# Mutating an antibody Fv against thioredoxin

Our target was bacterial thioredoxin: MATTAITPENFESEVKQAGKPVLIDFWAPWCGPCRQIAPALEELSDEMDGVTIAKLNTDDHPDLAAEFGIKGIPTMILFKDGKPVSTKVGAQPKSSIKDWLDSETA

We started from this Fv, with each chain numbered sequentially: VH: QVQLVQSGAEVKKPGASVKVSCKASGYTFTKYLMNWVRQAPGQGLEWMGEIAIKRDVLYYDEKFQGRVTMTRDTSISTAYMELSRLRSDDTAVYYCARAEPLPELSADYWGQGTTVTVSS VL: DIQMTQSPSFLSASVGDRVTITCRASQSISSRLAWYQQKPEKAPKRLIYKASSLDSGVPSRFSGSGSGTEFTLTISSLQPEDFATYYCQQVFTYPLTFGQGTKLEIK

Structure prediction before any mutation:
Amino acid sequence: MATTAITPENFESEVKQAGKPVLIDFWAPWCGPCRQIAPALEELSDEMDGVTIAKLNTDDHPDLAAEFGIKGIPTMILFKDGKPVSTKVGAQPKSSIKDWLDSETA
Amino acid sequence: QVQLVQSGAEVKKPGASVKVSCKASGYTFTKYLMNWVRQAPGQGLEWMGEIAIKRDVLYYDEKFQGRVTMTRDTSISTAYMELSRLRSDDTAVYYCARAEPLPELSADYWGQGTTVTVSS
Amino acid sequence: DIQMTQSPSFLSASVGDRVTITCRASQSISSRLAWYQQKPEKAPKRLIYKASSLDSGVPSRFSGSGSGTEFTLTISSLQPEDFATYYCQQVFTYPLTFGQGTKLEIK
Repeated sequence: MATTAITPENFESEVKQAGKPVLIDFWAPWCGPCRQIAPALEELSDEMDGVTIAKLNTDDHPDLAAEFGIKGIPTMILFKDGKPVSTKVGAQPKSSIKDWLDSETA
Repeated sequence: QVQLVQSGAEVKKPGASVKVSCKASGYTFTKYLMNWVRQAPGQGLEWMGEIAIKRDVLYYDEKFQGRVTMTRDTSISTAYMELSRLRSDDTAVYYCARAEPLPELSADYWGQGTTVTVSS
Repeated sequence: DIQMTQSPSFLSASVGDRVTITCRASQSISSRLAWYQQKPEKAPKRLIYKASSLDSGVPSRFSGSGSGTEFTLTISSLQPEDFATYYCQQVFTYPLTFGQGTKLEIK
């Protein structure tokens, strides 16, 4: 499945009320390392049924990103039952992201 | 005026847990981040972790993995830090410190500190 | 993790002296550095944020400079109330590490 864009307007329905874990990738178009991990996230979105993979553009939504304490991008935050449960800061290889998600969503 | 008032000194035995509170006033609690920083006797400052108050997102130093829990209660503008499985080298003054989100990022107001002594 | 190294660890100086404290990051942190002052048995107080921006109420004899990996805190004319321990902190990436501190003593 394609990744979902998160906005202030859909955060409640797509994240807090989601029926399964949600990974949010905080990114921006100018961010080289963000572009490095984008293909891995799209592949994992197609491969993993146990988690929803979503993206939040920090240039479009700086106030929402600030509420999450985002200092640098990419930052990935995993949500379970609408609550943030784990974070990864910086670009990660696909295998590291997959292993992290597998361990958190067992 | 911004104030952070922490709970009182604690004396604990090894293996116990301690929970330090930090009550904030004079600002919109949910618009900021809260840091926890400790200082062992005669030593420098050691960053422990940060909680983004609005969204309840935790960032912490891996050395405290599995031992530190940071929480908050927005209805009473209070942040908490709990450190479990205490050992003697956890003896320190523990500070809460308010941090601004981007673009400033650093801690502008600090609590008075809470002395935690771990001894057998 | 980014290591923050301060120098010197101790500095003995007289009222009226110009003092400089340096802080080196193990990798670039852009300008995401703060300076704090801590007096004995007191909480730290922020002096400088974003490497060079003076915090409200901080005397103008304090200044900060640098970007990337090398940063300095300068006190242009030392006053009696400036004898304290000074810390730098990077706020670029987690963990948000402090330098080891510089104790500034009265000569």

Every structure, and every gain, loss or tie in binding, was a computational estimate rather than a measurement.

## Heavy alanine 52 to tyrosine, heavy arginine 55 to tryptophan

In the starting design, our first parent, heavy Ala52 rested on target Phe68. Heavy Arg55 lay against target Phe11 and Phe68 and salt-bridged Glu67. Together, these mutations were predicted to impair binding severely. No reliable pose emerged, perhaps because two large rings crowded one patch.

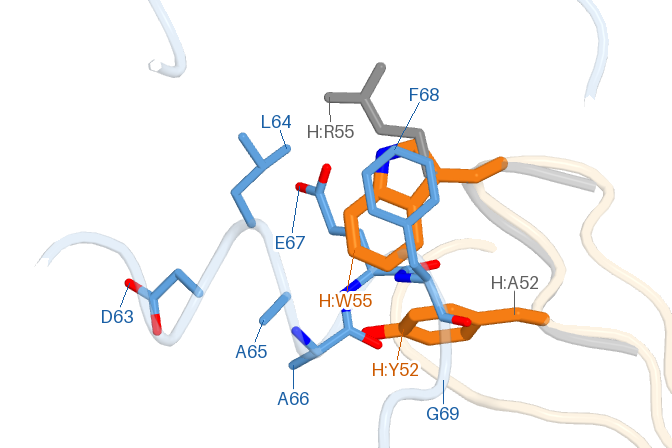
Heavy positions 52 and 55 mutated to tyrosine and tryptophan, overlaid on the parent's pose near target Glu67 and Phe68, with old side chains gray, new ones orange and the target blue. Dashes in these pictures mark polar contacts in a single prediction; the text goes by what most predictions agree on, which may be fewer bonds.

## Heavy valine 57 and tyrosine 59 to isoleucine, light leucine 96 to tryptophan

Heavy Val57 touched target Phe68, Ile77 and Pro84, heavy Tyr59 hydrogen-bonded to that phenylalanine's backbone, and light Leu96 met target Lys71. The prediction flagged this trio as probably far looser than the parent. The complex could not be modelled confidently, so blame remained shared.

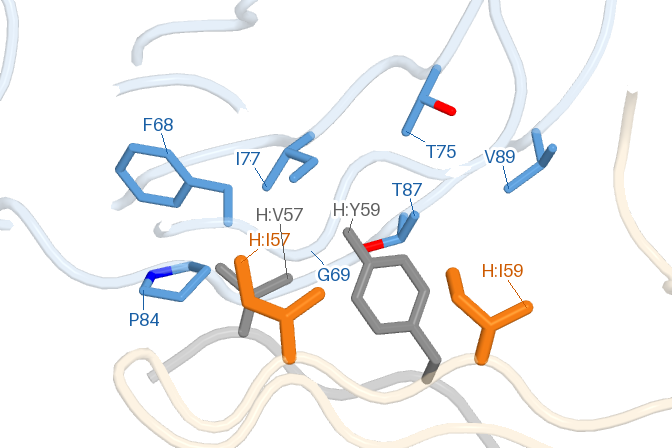
Heavy positions 57 and 59 mutated to isoleucine, near target Phe68 and Thr87.

## Heavy arginine 55 to phenylalanine, light aspartate 55 to serine, light leucine 96 to aspartate

Here heavy Arg55 had paired with target Glu67, light Leu96 had leaned on target Lys71, and light Asp55 had no stable contact. For this variant, the interface was predicted to bind better, and it became the parent.

Heavy Phe55 covered target Phe11, Leu64, Glu67 and Phe68, while heavy Lys54 took over the salt bridge. Light Asp96 replaced heavy Glu50 as the partner of target Lys71. Offering that lysine a carboxylate in place of a hydrocarbon plausibly helped, although no mutation was tested alone.

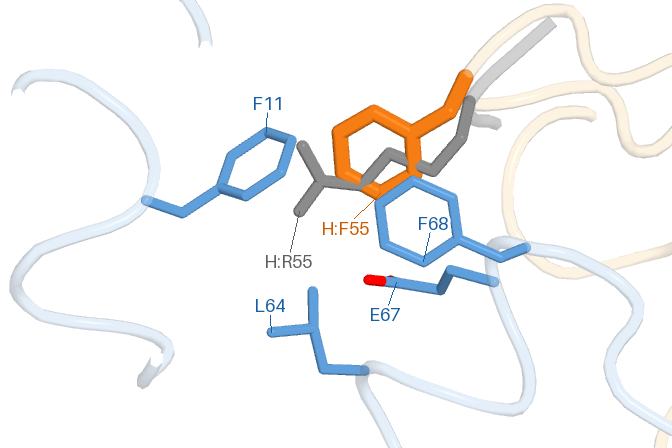
Heavy arginine 55 to phenylalanine, near target Phe11, Leu64, Glu67 and Phe68.

## Heavy phenylalanine 55 to leucine, light aspartate 96 to leucine

These mutations replaced both the ring on that helical target patch and the charge beside target Lys71. They were expected to weaken binding greatly. No dependable pose remained, suggesting that the ring, the charge or both mattered.

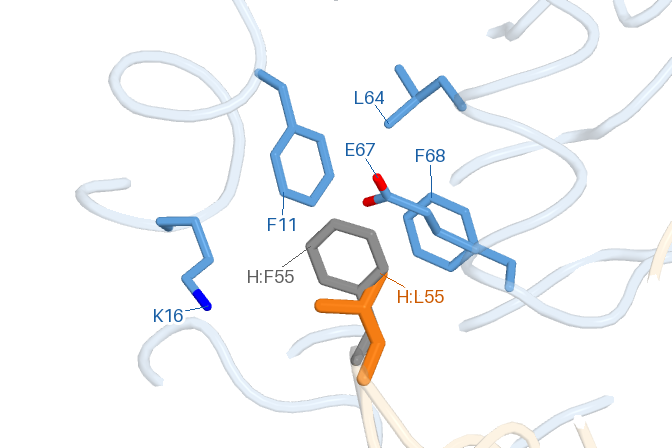
Heavy phenylalanine 55 to leucine, near target Phe11 and Phe68.

## Heavy phenylalanine 55 to histidine

This time only the ring against target Phe11, Leu64, Glu67 and Phe68 changed. The prediction flagged histidine as probably indistinguishable from the parent, which stayed. The new ring lost target Leu64 but hydrogen-bonded to Glu67, apparently an even trade.

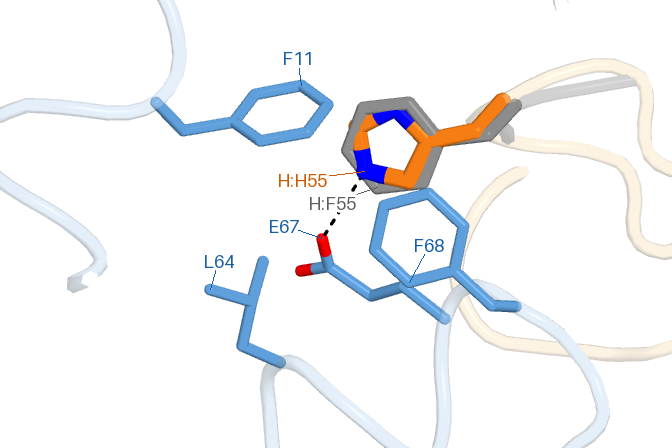
Heavy phenylalanine 55 to histidine, near target Leu64 and Glu67.

## Heavy phenylalanine 55 to valine, heavy leucine 105 to glycine

Heavy Phe55 covered the helical patch, and heavy Leu105, in CDR-H3, lay against target Lys71. For this variant, the interface was expected to bind far worse. Its placement was uncertain, but shrinking both side chains may have removed too much packing.

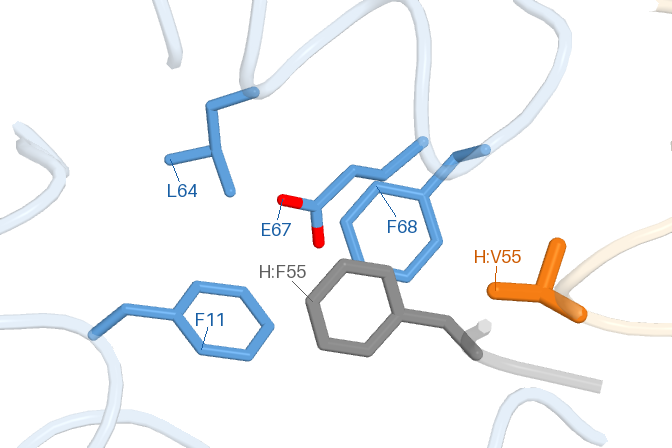
Heavy phenylalanine 55 to valine, near target Phe11 and Phe68.

## Light tyrosine 94 to histidine

Over in CDR-L3, light Tyr94 touched target Lys71 and hydrogen-bonded to the Gly69 backbone. Histidine was predicted to improve binding, and was carried forward.

It kept the lysine contact and lost the hydrogen bond. Meanwhile, heavy Glu50 regained its bridge to target Lys71, and heavy Leu58 and Tyr59 engaged target Thr87. The smaller ring may have let both chains settle more snugly.

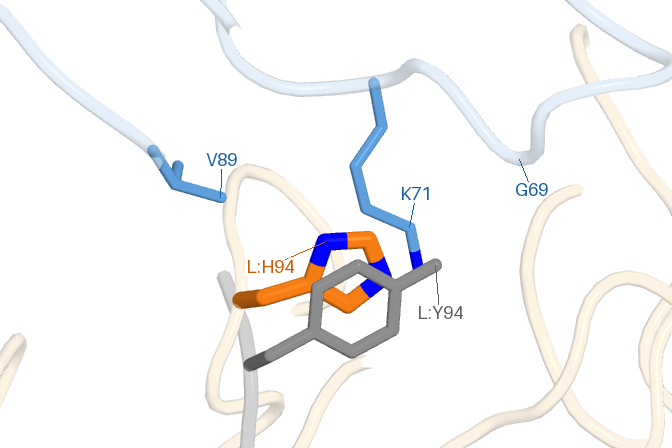
Light tyrosine 94 to histidine, near target Gly69 and Lys71.

## Light threonine 93 to serine, light aspartate 96 to leucine

Light Thr93 only grazed target Lys71, Gly72 and Val89, whereas light Asp96 salt-bridged the lysine. The pair of mutations was computed to impair binding sharply. There was no trustworthy pose, but both variants that restored this leucine had fared badly, pointing toward the lost charge.

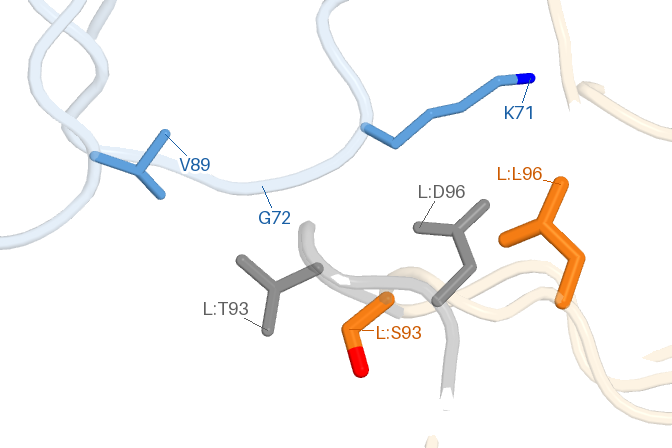
Light positions 93 and 96 mutated to serine and leucine, near target Lys71.

## Heavy leucine 33 to aspartate, heavy leucine 102 to serine

Heavy Leu33 sat on target Gly69, and heavy Leu102 brushed target Ile70. For this variant, the modelled interface bound better, giving us a new parent.

Heavy Asp33 merely skimmed target Ala66 and Gly69, heavy Ser102 made no lasting contact, and light Arg32 lost its hydrogen bond to the target Lys71 backbone. The contacts did not explain the gain.

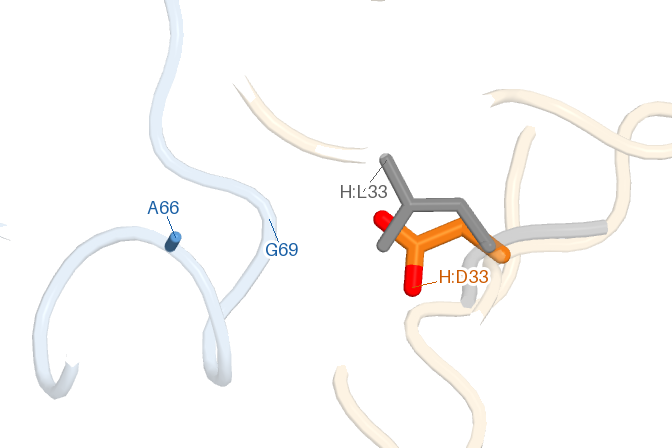
Heavy leucine 33 to aspartate, near target Ala66 and Gly69.

## Heavy alanine 52 to valine, heavy phenylalanine 55 to arginine

Both old residues touched target Phe68, and heavy Phe55 also met target Glu67. These mutations were predicted to strengthen binding, and both were kept.

Both new residues held on to target Phe68, and the arginine salt-bridged Glu67, although heavy Lys54 and Val57 each lost some packing. Valine may have filled space better while arginine supplied a complementary charge.

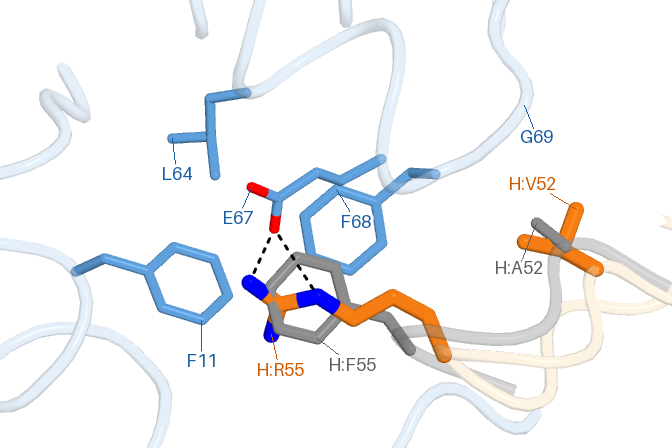
Heavy positions 52 and 55 mutated to valine and arginine, near target Glu67 and Phe68.

## Heavy leucine 58 to alanine

Heavy Leu58 used its backbone to hydrogen-bond with target Thr87. The alanine variant was modelled as much looser than the parent. That bond survived, yet the one between light Phe92 and target Gly72 disappeared. Perhaps the leucine side chain supported the Fv's shape, since local contacts offered no explanation.

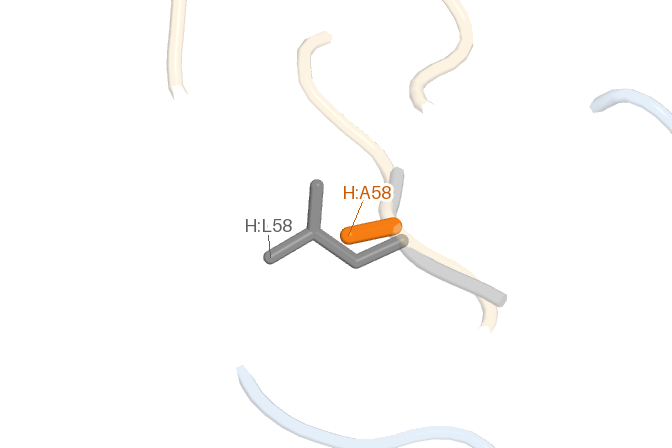
Heavy leucine 58 to alanine, with no target residue near enough to draw.

## Heavy arginine 55 to asparagine, light arginine 32 to glutamine

Heavy Arg55 bridged to target Glu67, while light Arg32 hardly reached target Lys71. For this variant, the interface was predicted to bind worse.

Heavy Asn55 touched target Phe68 and bonded to the Glu67 backbone, and light Gln32 had no steady partner. Despite gains elsewhere, the salt bridge from heavy Glu50 and the bond to target Gly72 vanished. Weaker charge pairing was a plausible cause.

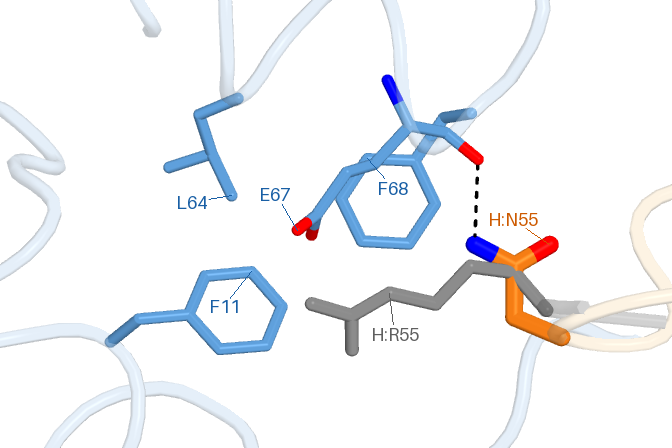
Heavy arginine 55 to asparagine, near target Glu67 and Phe68.

## Heavy tyrosine 59 to asparagine, heavy leucine 105 to glutamate, light phenylalanine 92 to valine

Heavy Tyr59 spanned target Gly69, Thr87 and Val89, heavy Leu105 flanked target Lys71, and light Phe92 bonded backbone to backbone with target Gly72. Mutating all three was expected to damage binding badly. No convincing pose was found, possibly because so much nonpolar surface had gone.

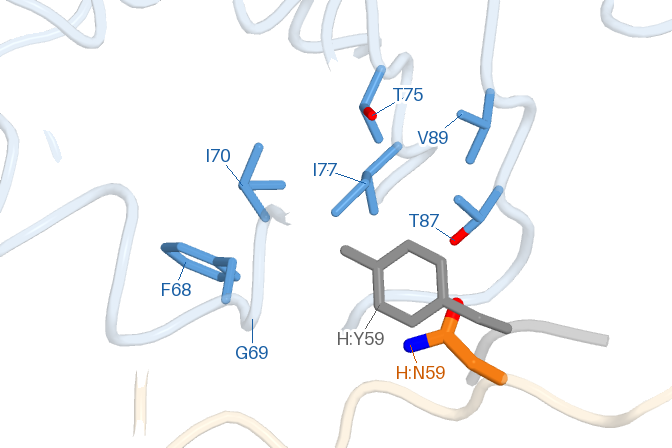
Heavy tyrosine 59 to asparagine, near target Gly69, Thr87 and Val89.

## Heavy tyrosine 59 to phenylalanine, light arginine 32 to serine

Recall that heavy Tyr59 also hydrogen-bonded to the target Phe68 backbone, and light Arg32 only brushed target Lys71. The prediction flagged this pair as probably indistinguishable from the parent, which we retained.

Heavy Phe59 kept the packing without the hydrogen bond, light Ser32 made no stable contact, and heavy Glu50 lost its bridge. The ring seemed to matter more than its hydroxyl.

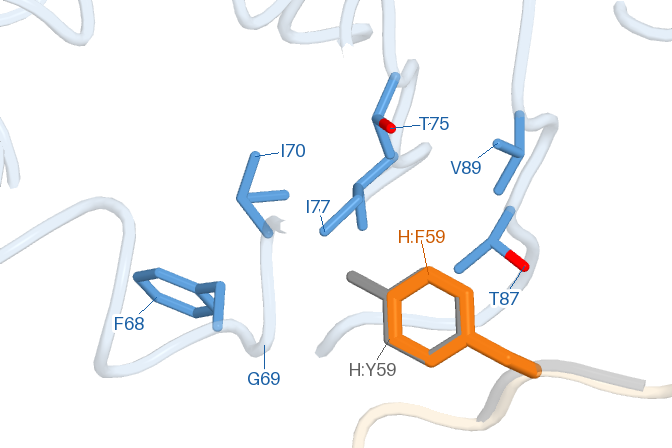
Heavy tyrosine 59 to phenylalanine, near target Phe68, Thr87 and Val89.

## Light phenylalanine 92 to tyrosine, light histidine 94 to aspartate

Light Phe92 held the target Gly72 backbone, and light His94 rested against target Lys71. For this variant, the computed interface bound far worse.

Light Asp94 did salt-bridge the lysine, but light Tyr92 lost the backbone bond. That loss, or crowding a third carboxylate around one lysine, may have outweighed the new bridge.

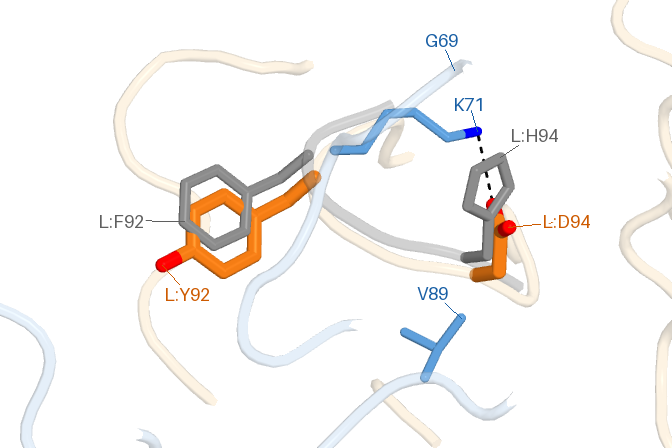
Light positions 92 and 94 mutated to tyrosine and aspartate, near target Lys71.

## Heavy aspartate 56 to leucine, heavy valine 57 to glycine

Heavy Asp56 grazed target Pro84, while heavy Val57 nestled against target Phe68 and Pro84. These mutations were predicted to reduce binding greatly. Without a credible pose, we could only suspect that glycine removed packing and loosened CDR-H2.

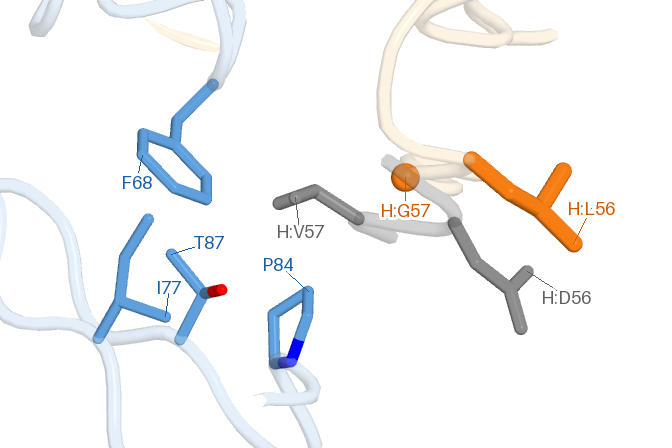
Heavy positions 56 and 57 mutated to leucine and glycine, near target Phe68 and Pro84.

## Heavy valine 52 to alanine, light threonine 93 to asparagine

Heavy Val52 pressed on target Phe68, and light Thr93 skimmed target Lys71, Gly72 and Val89. The prediction flagged this variant as probably looser than the parent.

Alanine still touched target Phe68, light Asn93 bonded to the target Gly72 backbone, and other contacts returned. Those additions did not explain the decline, which fitted a benefit from valine's bulk without isolating it.

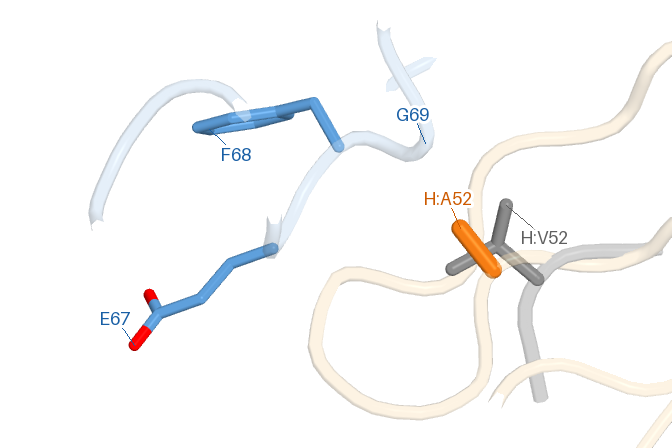
Heavy valine 52 to alanine, near target Phe68.

## The resulting design and this target's preferences

Our best design by prediction was this: VH: QVQLVQSGAEVKKPGASVKVSCKASGYTFTKYDMNWVRQAPGQGLEWMGEIVIKRDVLYYDEKFQGRVTMTRDTSISTAYMELSRLRSDDTAVYYCARAEPSPELSADYWGQGTTVTVSS VL: DIQMTQSPSFLSASVGDRVTITCRASQSISSRLAWYQQKPEKAPKRLIYKASSLSSGVPSRFSGSGSGTEFTLTISSLQPEDFATYYCQQVFTHPDTFGQGTKLEIK

It carried heavy Asp33, Val52 and Ser102 with light Ser55, His94 and Asp96, while heavy position 55 had returned to arginine. Its interface was modelled with confidence, and it was expected to bind far better than the start.

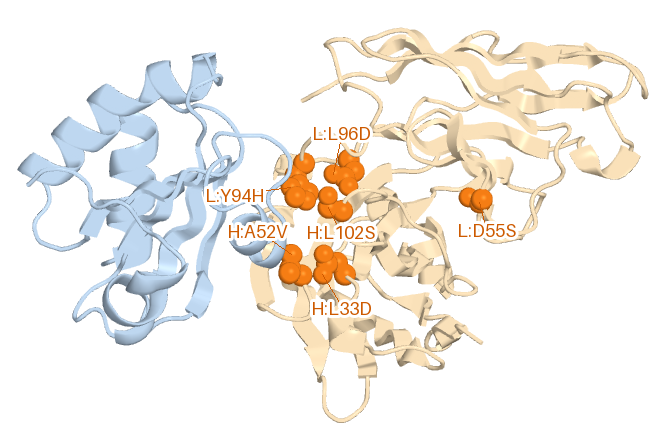
The whole complex, with the target pale blue, the binder pale orange and side chains differing from the start as orange spheres.

So what did this thioredoxin want? Around target Lys71, the predictions favored carboxylates at heavy 50 and light 96, flanked by leucine at heavy 105 and histidine at light 94. Around target Glu67 and Phe68, they favored compact valines at heavy 52 and 57, with arginine or a phenylalanine-sized ring at heavy 55. They also favored an aromatic ring at heavy 59, leucine at heavy 58, and intact backbone bonds from heavy 58 to target Thr87 and from light 92 to target Gly72.

Mostly through combined mutations, the predictions argued against paired bulky rings at heavy 52 and 55, glycine at packing positions, a hydrophobic residue at light 96, and a further acid at light 94.